# Mutating a nanobody against a Sphingomonas globin

The target is a globin domain-containing protein from Sphingomonas: MNVSAEQAELIADSHARFSRMAEDYAALFYHRLFDRHPFARSLFPDDMTRQVIVFRASIDALVEAIDDLPSLRPTLADLARRHVQYGVKPHHYPQVGTVLIDTFDEMSPGGFPAETRAAWEALYADVARIMLAAAYPPA

The starting nanobody, numbered sequentially along its chain: QVQLVESGGGLVQAGGSLRLSCAASGFTSIPKVIYWYRQAPGKEREWVAAIYTVDDGTEYADSVKGRFTISRDNAKNTVYLQMNSLKPEDTAVYYCYVIARGFYWGQGTQVTVSA

The predicted pose of the binder on its target:
Amino acid sequence: MNVSAEQAELIADSHARFSRMAEDYAALFYHRLFDRHPFARSLFPDDMTRQVIVFRASIDALVEAIDDLPSLRPTLADLARRHVQYGVKPHHYPQVGTVLIDTFDEMSPGGFPAETRAAWEALYADVARIMLAAAYPPA
Amino acid sequence: QVQLVESGGGLVQAGGSLRLSCAASGFTSIPKVIYWYRQAPGKEREWVAAIYTVDDGTEYADSVKGRFTISRDNAKNTVYLQMNSLKPEDTAVYYCYVIARGFYWGQGTQVTVSA
């Protein structure tokens, strides 16, 4: 895992800030996802309540476990394989990551420092690498 | 300390029924979603069913639709999987799985369906 202790601290601090805000960052994420990638909307039900709740819980749990991400490898593998069943493809993973991190930036009126952004990018890259390897293994 | 304990597994003949339970304790907040997964010998762990605590809505894998029912008892912090019309292909270790302030798996309960 390539997330440093300093990066983990930046992630934890910023995540705590987003979690205390009135707007649910997972709801904002899906709004922006569909705004940027309108074709993605058809992969989801009309009522997004469940998807928002699960996505929020998943990100919260990832941040909680940030100091021991390798222990989550089996859990992330199971999640990735389930997403294949929903039609998720490898090229969707960078799109999701960019939209998520841009959502955090847009929620940061006091600023979203470059090092905090880089920390979230490093976390997302580690998680995505594990998930892609499980879902789309080499032949 | 978070703990998930599955029970209700056992040996049953094809066409029979079993009811699995997952007792949850130690959560500081209500889980948002509770899943059943299963793992047959030599296979990857696979999703079976989900229940969402916001609306008690349910989802099922195609292989179990119409035969399995997930439900919960809010007062007992317990989730159930009613399994009817069981087939030998349903033979697996069944796990409950919760996303809350973390990812939590139970230890599993064995279900064996004989021909």

Every structure and binding outcome here comes from computation, not measurement.

## Step 1: G57N

Binder Gly57, in the CDR2 loop, only grazes target Arg50. Is G57N a favourable change for binding?

Result: No, it is predicted to be strongly unfavourable, and the starting design remains the current lead. No reliable bound structure emerges, so contacts cannot explain the loss.

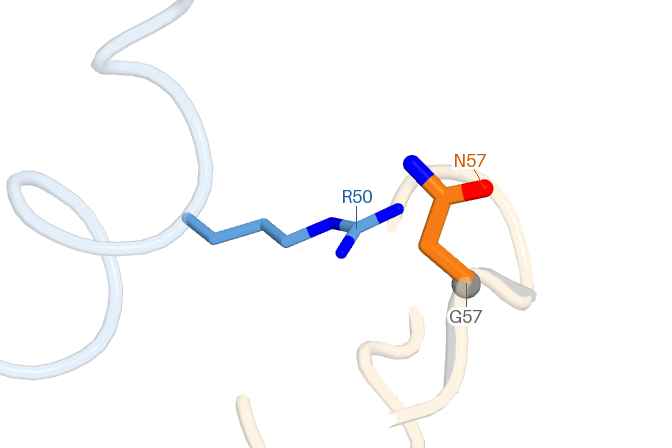
G57N overlaid on the starting pose near target Arg50, with the old residue gray, the new one orange and the target's residues blue. Each close-up shows one of several predicted models, with close polar atoms joined by dashes; the description keeps to bonds found in a majority of the models.

## Step 2: G57Y, R101S and G102R

Binder Gly57 grazes target Arg50. In CDR3, Arg101 forms a salt bridge with target Glu64, and Gly102 brushes target Ala61. How does binding shift, if at all, with G57Y, R101S and G102R?

Result: Predicted binding hardly shifts, so the lead stays. Tyr57 rests against target Arg50, Ser101 skims target Ala61 and Glu64, and Arg102 takes over the salt bridge. Binder Tyr35 and Trp105 gain contacts with target Arg82 and Asp78, respectively. Moving the bridge may be an even trade, and the added contacts bring no evident gain.

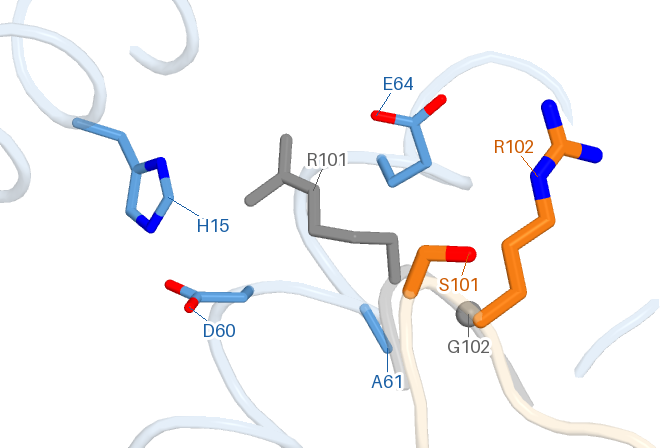
R101S and G102R with target His15, Asp60, Ala61 and Glu64.

## Step 3: I30S, G57Y and Y97D

Binder Ile30, in CDR1, has no steady target contact, Gly57 grazes target Arg50, and Tyr97, in CDR3, lies against target Thr75. Do I30S, G57Y and Y97D reduce the binder's hold?

Result: No, the predicted hold becomes firmer, and all three mutations enter the current lead. Ser30 still lacks a steady partner, Tyr57 meets target Arg50, and Asp97 sits near the like charge of target Asp78.

Elsewhere, binder Tyr37 now leans on target Asp78, binder Asp55 presses against target Arg50, and binder Glu59 hydrogen-bonds to target Tyr86. The binder loses Arg101's salt bridge and Trp105's hydrogen bond to target Thr75. The new contacts may outweigh these costs, but no single mutation can take the credit.

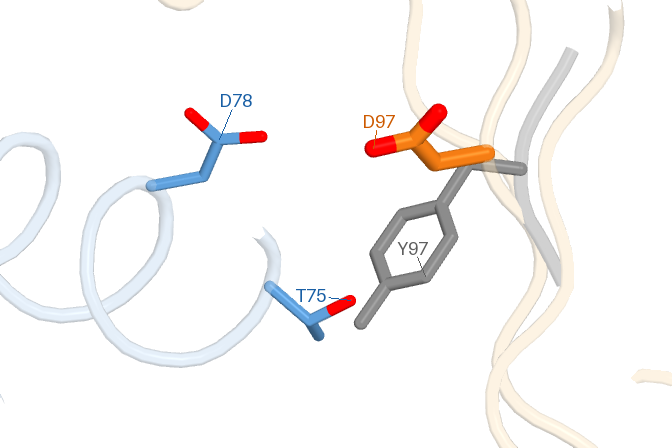
Y97D with target Thr75 and Asp78.

## Step 4: Y52F, Y57K and I99T

Binder Tyr52, in CDR2, lies against target Arg50 and Val54, and Tyr57 shares that arginine. Ile99, in CDR3, contacts target Ala57. Should we expect Y52F, Y57K and I99T to leave binding intact, or change it?

Result: They change predicted binding greatly for the worse, leaving no dependable complex, and are dropped. Lysine may repel target Arg50, although losing Tyr52's hydroxyl or Ile99's hydrophobic bulk could also matter.

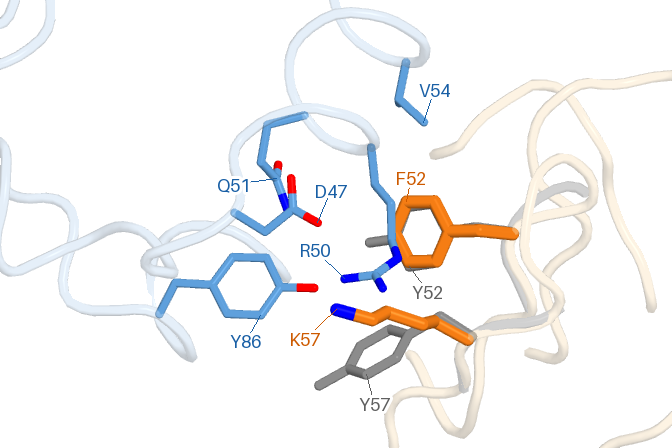
Y52F and Y57K overlaid on the lead's pose, with target Asp47, Arg50, Gln51, Val54 and Tyr86.

## Step 5: Y57L, I99F and G102E

Binder Tyr57 rests on target Arg50 and Ile99 on target Ala57, while Gly102 brushes target Ala61. Are Y57L, I99F and G102E favourable together?

Result: No, they are predicted to be highly unfavourable, and the lead stands. The binder cannot be placed with confidence. Phenylalanine might crowd target Ala57, and glutamate might repel target Glu64, but the effects cannot be separated.

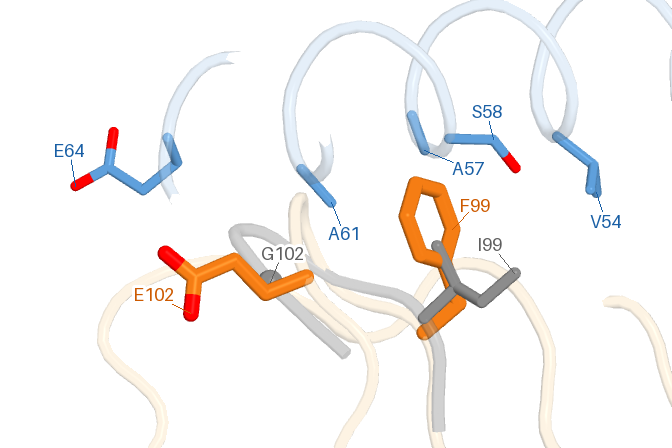
I99F and G102E overlaid on the lead's pose, with target Val54, Ala57, Ser58, Ala61 and Glu64.

## Step 6: R101S

In the current lead, Arg101 only just reaches target Glu64. Which way does binding move, if at all, with R101S?

Result: Predicted binding shifts upward, and the mutation is kept. Ser101 merely skims target Ala61 and Glu64. Perhaps a long, flexible arginine is a burden here once it has no salt bridge.

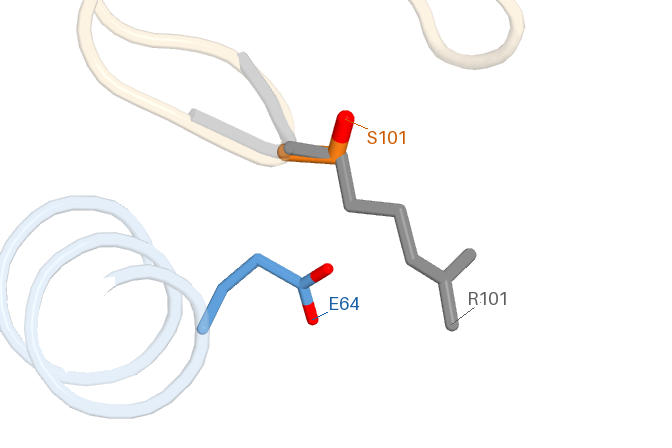
R101S with target Glu64.

## Step 7: G102R

Binder Gly102 makes only glancing contact with target Ala61. Does G102R loosen the hold on the target?

Result: No, the modelled hold tightens, giving a new lead. Arg102 lies along target Glu64 and forms a salt bridge with it, which probably explains the gain. R101S and G102R brought no net benefit in step 2, so their value may depend on the surrounding sequence.

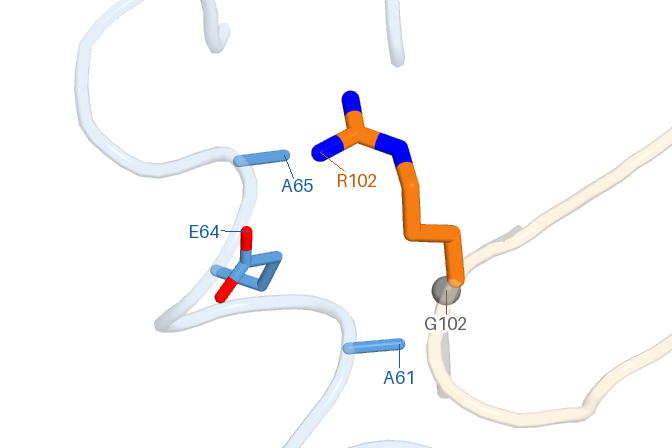
G102R with target Ala61, Glu64 and Ala65.

## Step 8: R102S

Binder Arg102 now pairs with target Glu64. Should R102S leave binding intact, or change it?

Result: It changes computed binding for the worse, so arginine stays. Ser102 only brushes target Ala61 and Glu64. This suggests that the position needs arginine's reach and charge, which neither serine nor glycine supplies.

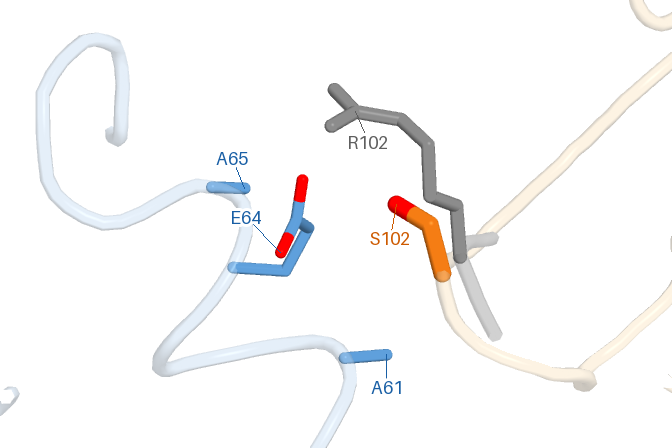
R102S with target Ala61, Glu64 and Ala65.

## Step 9: F103Y

Binder Phe103, in CDR3, nestles among target Ser58, Ala61, Leu62, Leu72 and Thr75. Does F103Y favour binding?

Result: No, the prediction is unfavourable, and phenylalanine remains. Tyr103 keeps the same neighbours and adds a hydrogen bond to the backbone of target Ser58. Burying a hydroxyl in this largely nonpolar pocket may cost more than the bond returns.

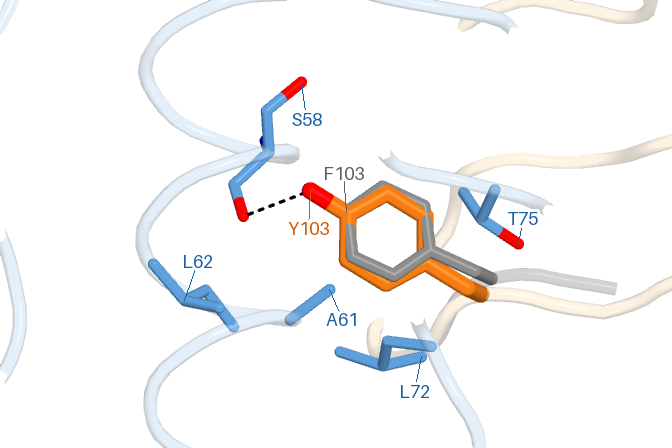
F103Y with target Ser58, Ala61, Leu62, Leu72 and Thr75.

## Step 10: Y35R

Binder Tyr35, in CDR1, lies against target Arg82 and hydrogen-bonds to it. How, if at all, does binding respond to Y35R?

Result: Predicted binding shifts sharply downward, and the lead is unchanged. No trustworthy bound arrangement is found. The mutation probably sacrifices the ring's contact while bringing positive charges together.

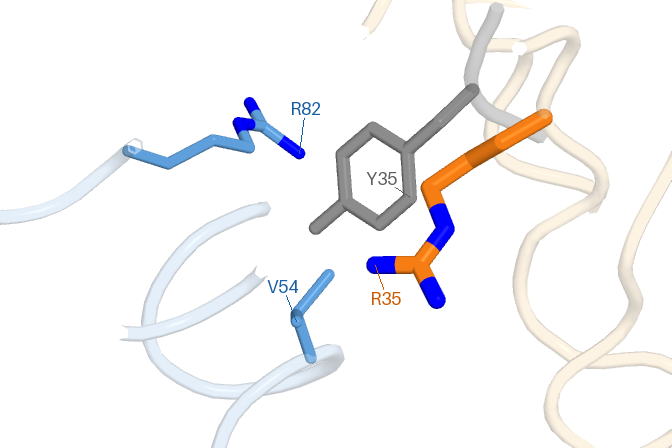
Y35R with target Val54 and Arg82.

## Step 11: S101D

Binder Ser101 lightly touches target Ala61 and Glu64. Does S101D weaken the binder's grip?

Result: No, the predicted grip is firmer, and Asp101 joins the current lead. It only grazes target Asp60, Ala61 and Glu64. These faint contacts, including acidic ones, do not explain the improvement.

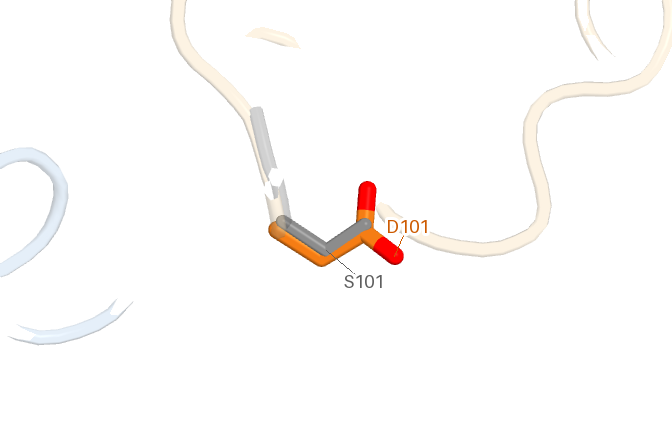
S101D, with no target residue near enough to be drawn.

## Step 12: K32R, E59N and I99H

Binder Lys32, in CDR1, lies across target Ile53 and Ala57. Glu59, in CDR2, hydrogen-bonds to target Tyr86, and Ile99 meets target Ala57. Would you expect K32R, E59N and I99H to preserve binding, or alter it?

Result: They alter predicted binding much for the worse and are discarded. With no credible complex, the cause is uncertain. Both the packing around target Ala57 and the bond to target Tyr86 could suffer.

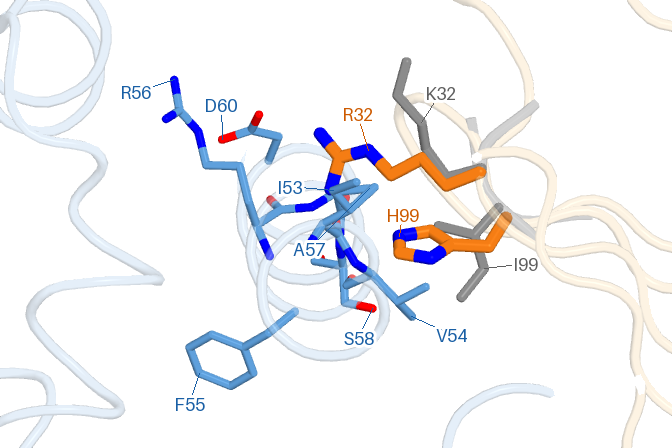
I99H and K32R overlaid on the lead's pose, with target Ile53, Val54, Phe55, Arg56, Ala57, Ser58 and Asp60.

## Step 13: Y52P

The ring of binder Tyr52 sits against target Arg50 and Val54. Is Y52P a favourable mutation?

Result: No, it is computed to be very unfavourable, with no convincing placement on the target, so tyrosine stays. Proline removes the aromatic surface and may also distort the CDR2 backbone.

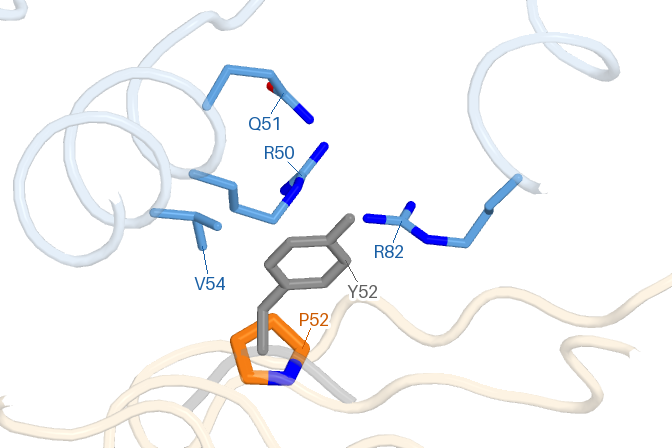
Y52P overlaid on the lead's pose, with target Arg50, Gln51, Val54 and Arg82.

## Step 14: Y57G

Binder Tyr57 leans on target Arg50. How does binding shift, if at all, when Y57G restores glycine?

Result: Predicted binding stays about level, and the lead keeps tyrosine. Gly57 scarcely reaches target Arg50, while binder Val54 gains contact with target Thr49. The ring seems dispensable in this design.

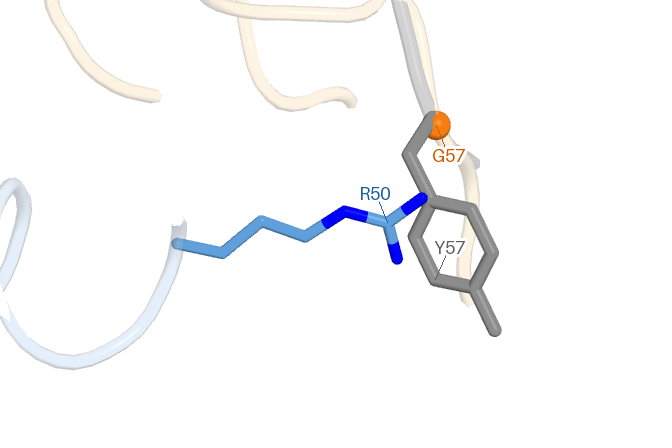
Y57G with target Arg50.

## Step 15: Y57T

Binder Tyr57 still rests against target Arg50. Does Y57T reduce the hold?

Result: Yes, the modelled hold is reduced, and the mutation is dropped. Thr57 both contacts target Arg50 and hydrogen-bonds to it, so the contacts do not explain why it fares poorly where glycine is tolerated.

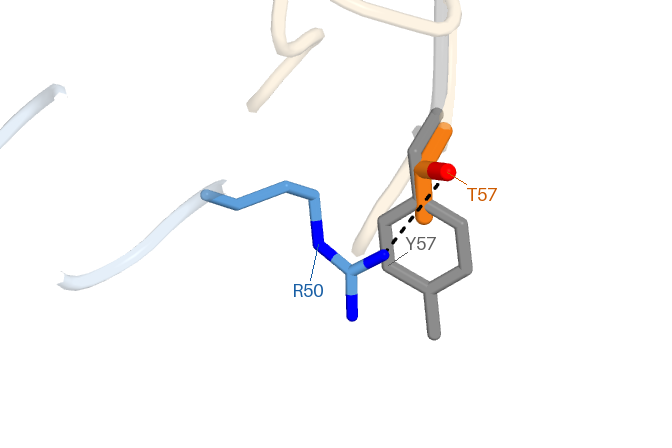
Y57T with target Arg50.

## The final design

The best design comes from step 11 and carries I30S, G57Y, Y97D, R101D and G102R. It is predicted to bind far better than the start, with a confidently modelled interface.

Its sequence: QVQLVESGGGLVQAGGSLRLSCAASGFTSSPKVIYWYRQAPGKEREWVAAIYTVDDYTEYADSVKGRFTISRDNAKNTVYLQMNSLKPEDTAVYYCDVIADRFYWGQGTQVTVSA

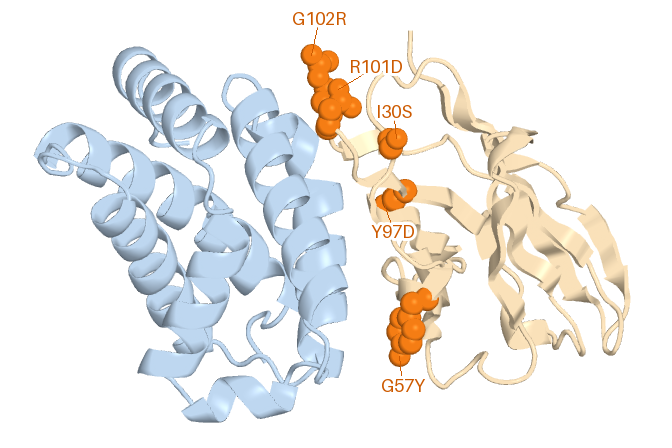
The final complex, with the target pale blue, the binder pale orange and side chains that differ from the start as orange spheres.

## What this target wants

On this helical surface, the predictions favour binder aromatics: Phe103 in the pocket by target Leu62 and Leu72, Tyr35 against target Arg82, and Tyr52 over target Arg50 and Val54. They also favour arginine at binder position 102, paired with target Glu64. At position 101, aspartate does better than serine, and serine better than an unpaired arginine.

Binder Glu44, Arg45 and Asp55 form salt bridges with target Arg81, Asp78 and Arg50, respectively, though no step tests them. Binder Ile99 is sensible to keep, but the evidence comes only from combined mutations, as it does for Ser30 and Asp97. Position 57 accepts tyrosine or glycine.

The predictions argue against arginine at binder position 35, proline at 52, asparagine or threonine at 57, serine at 102 and tyrosine at 103. As F103Y and Y57T show, an added hydrogen bond need not improve predicted binding.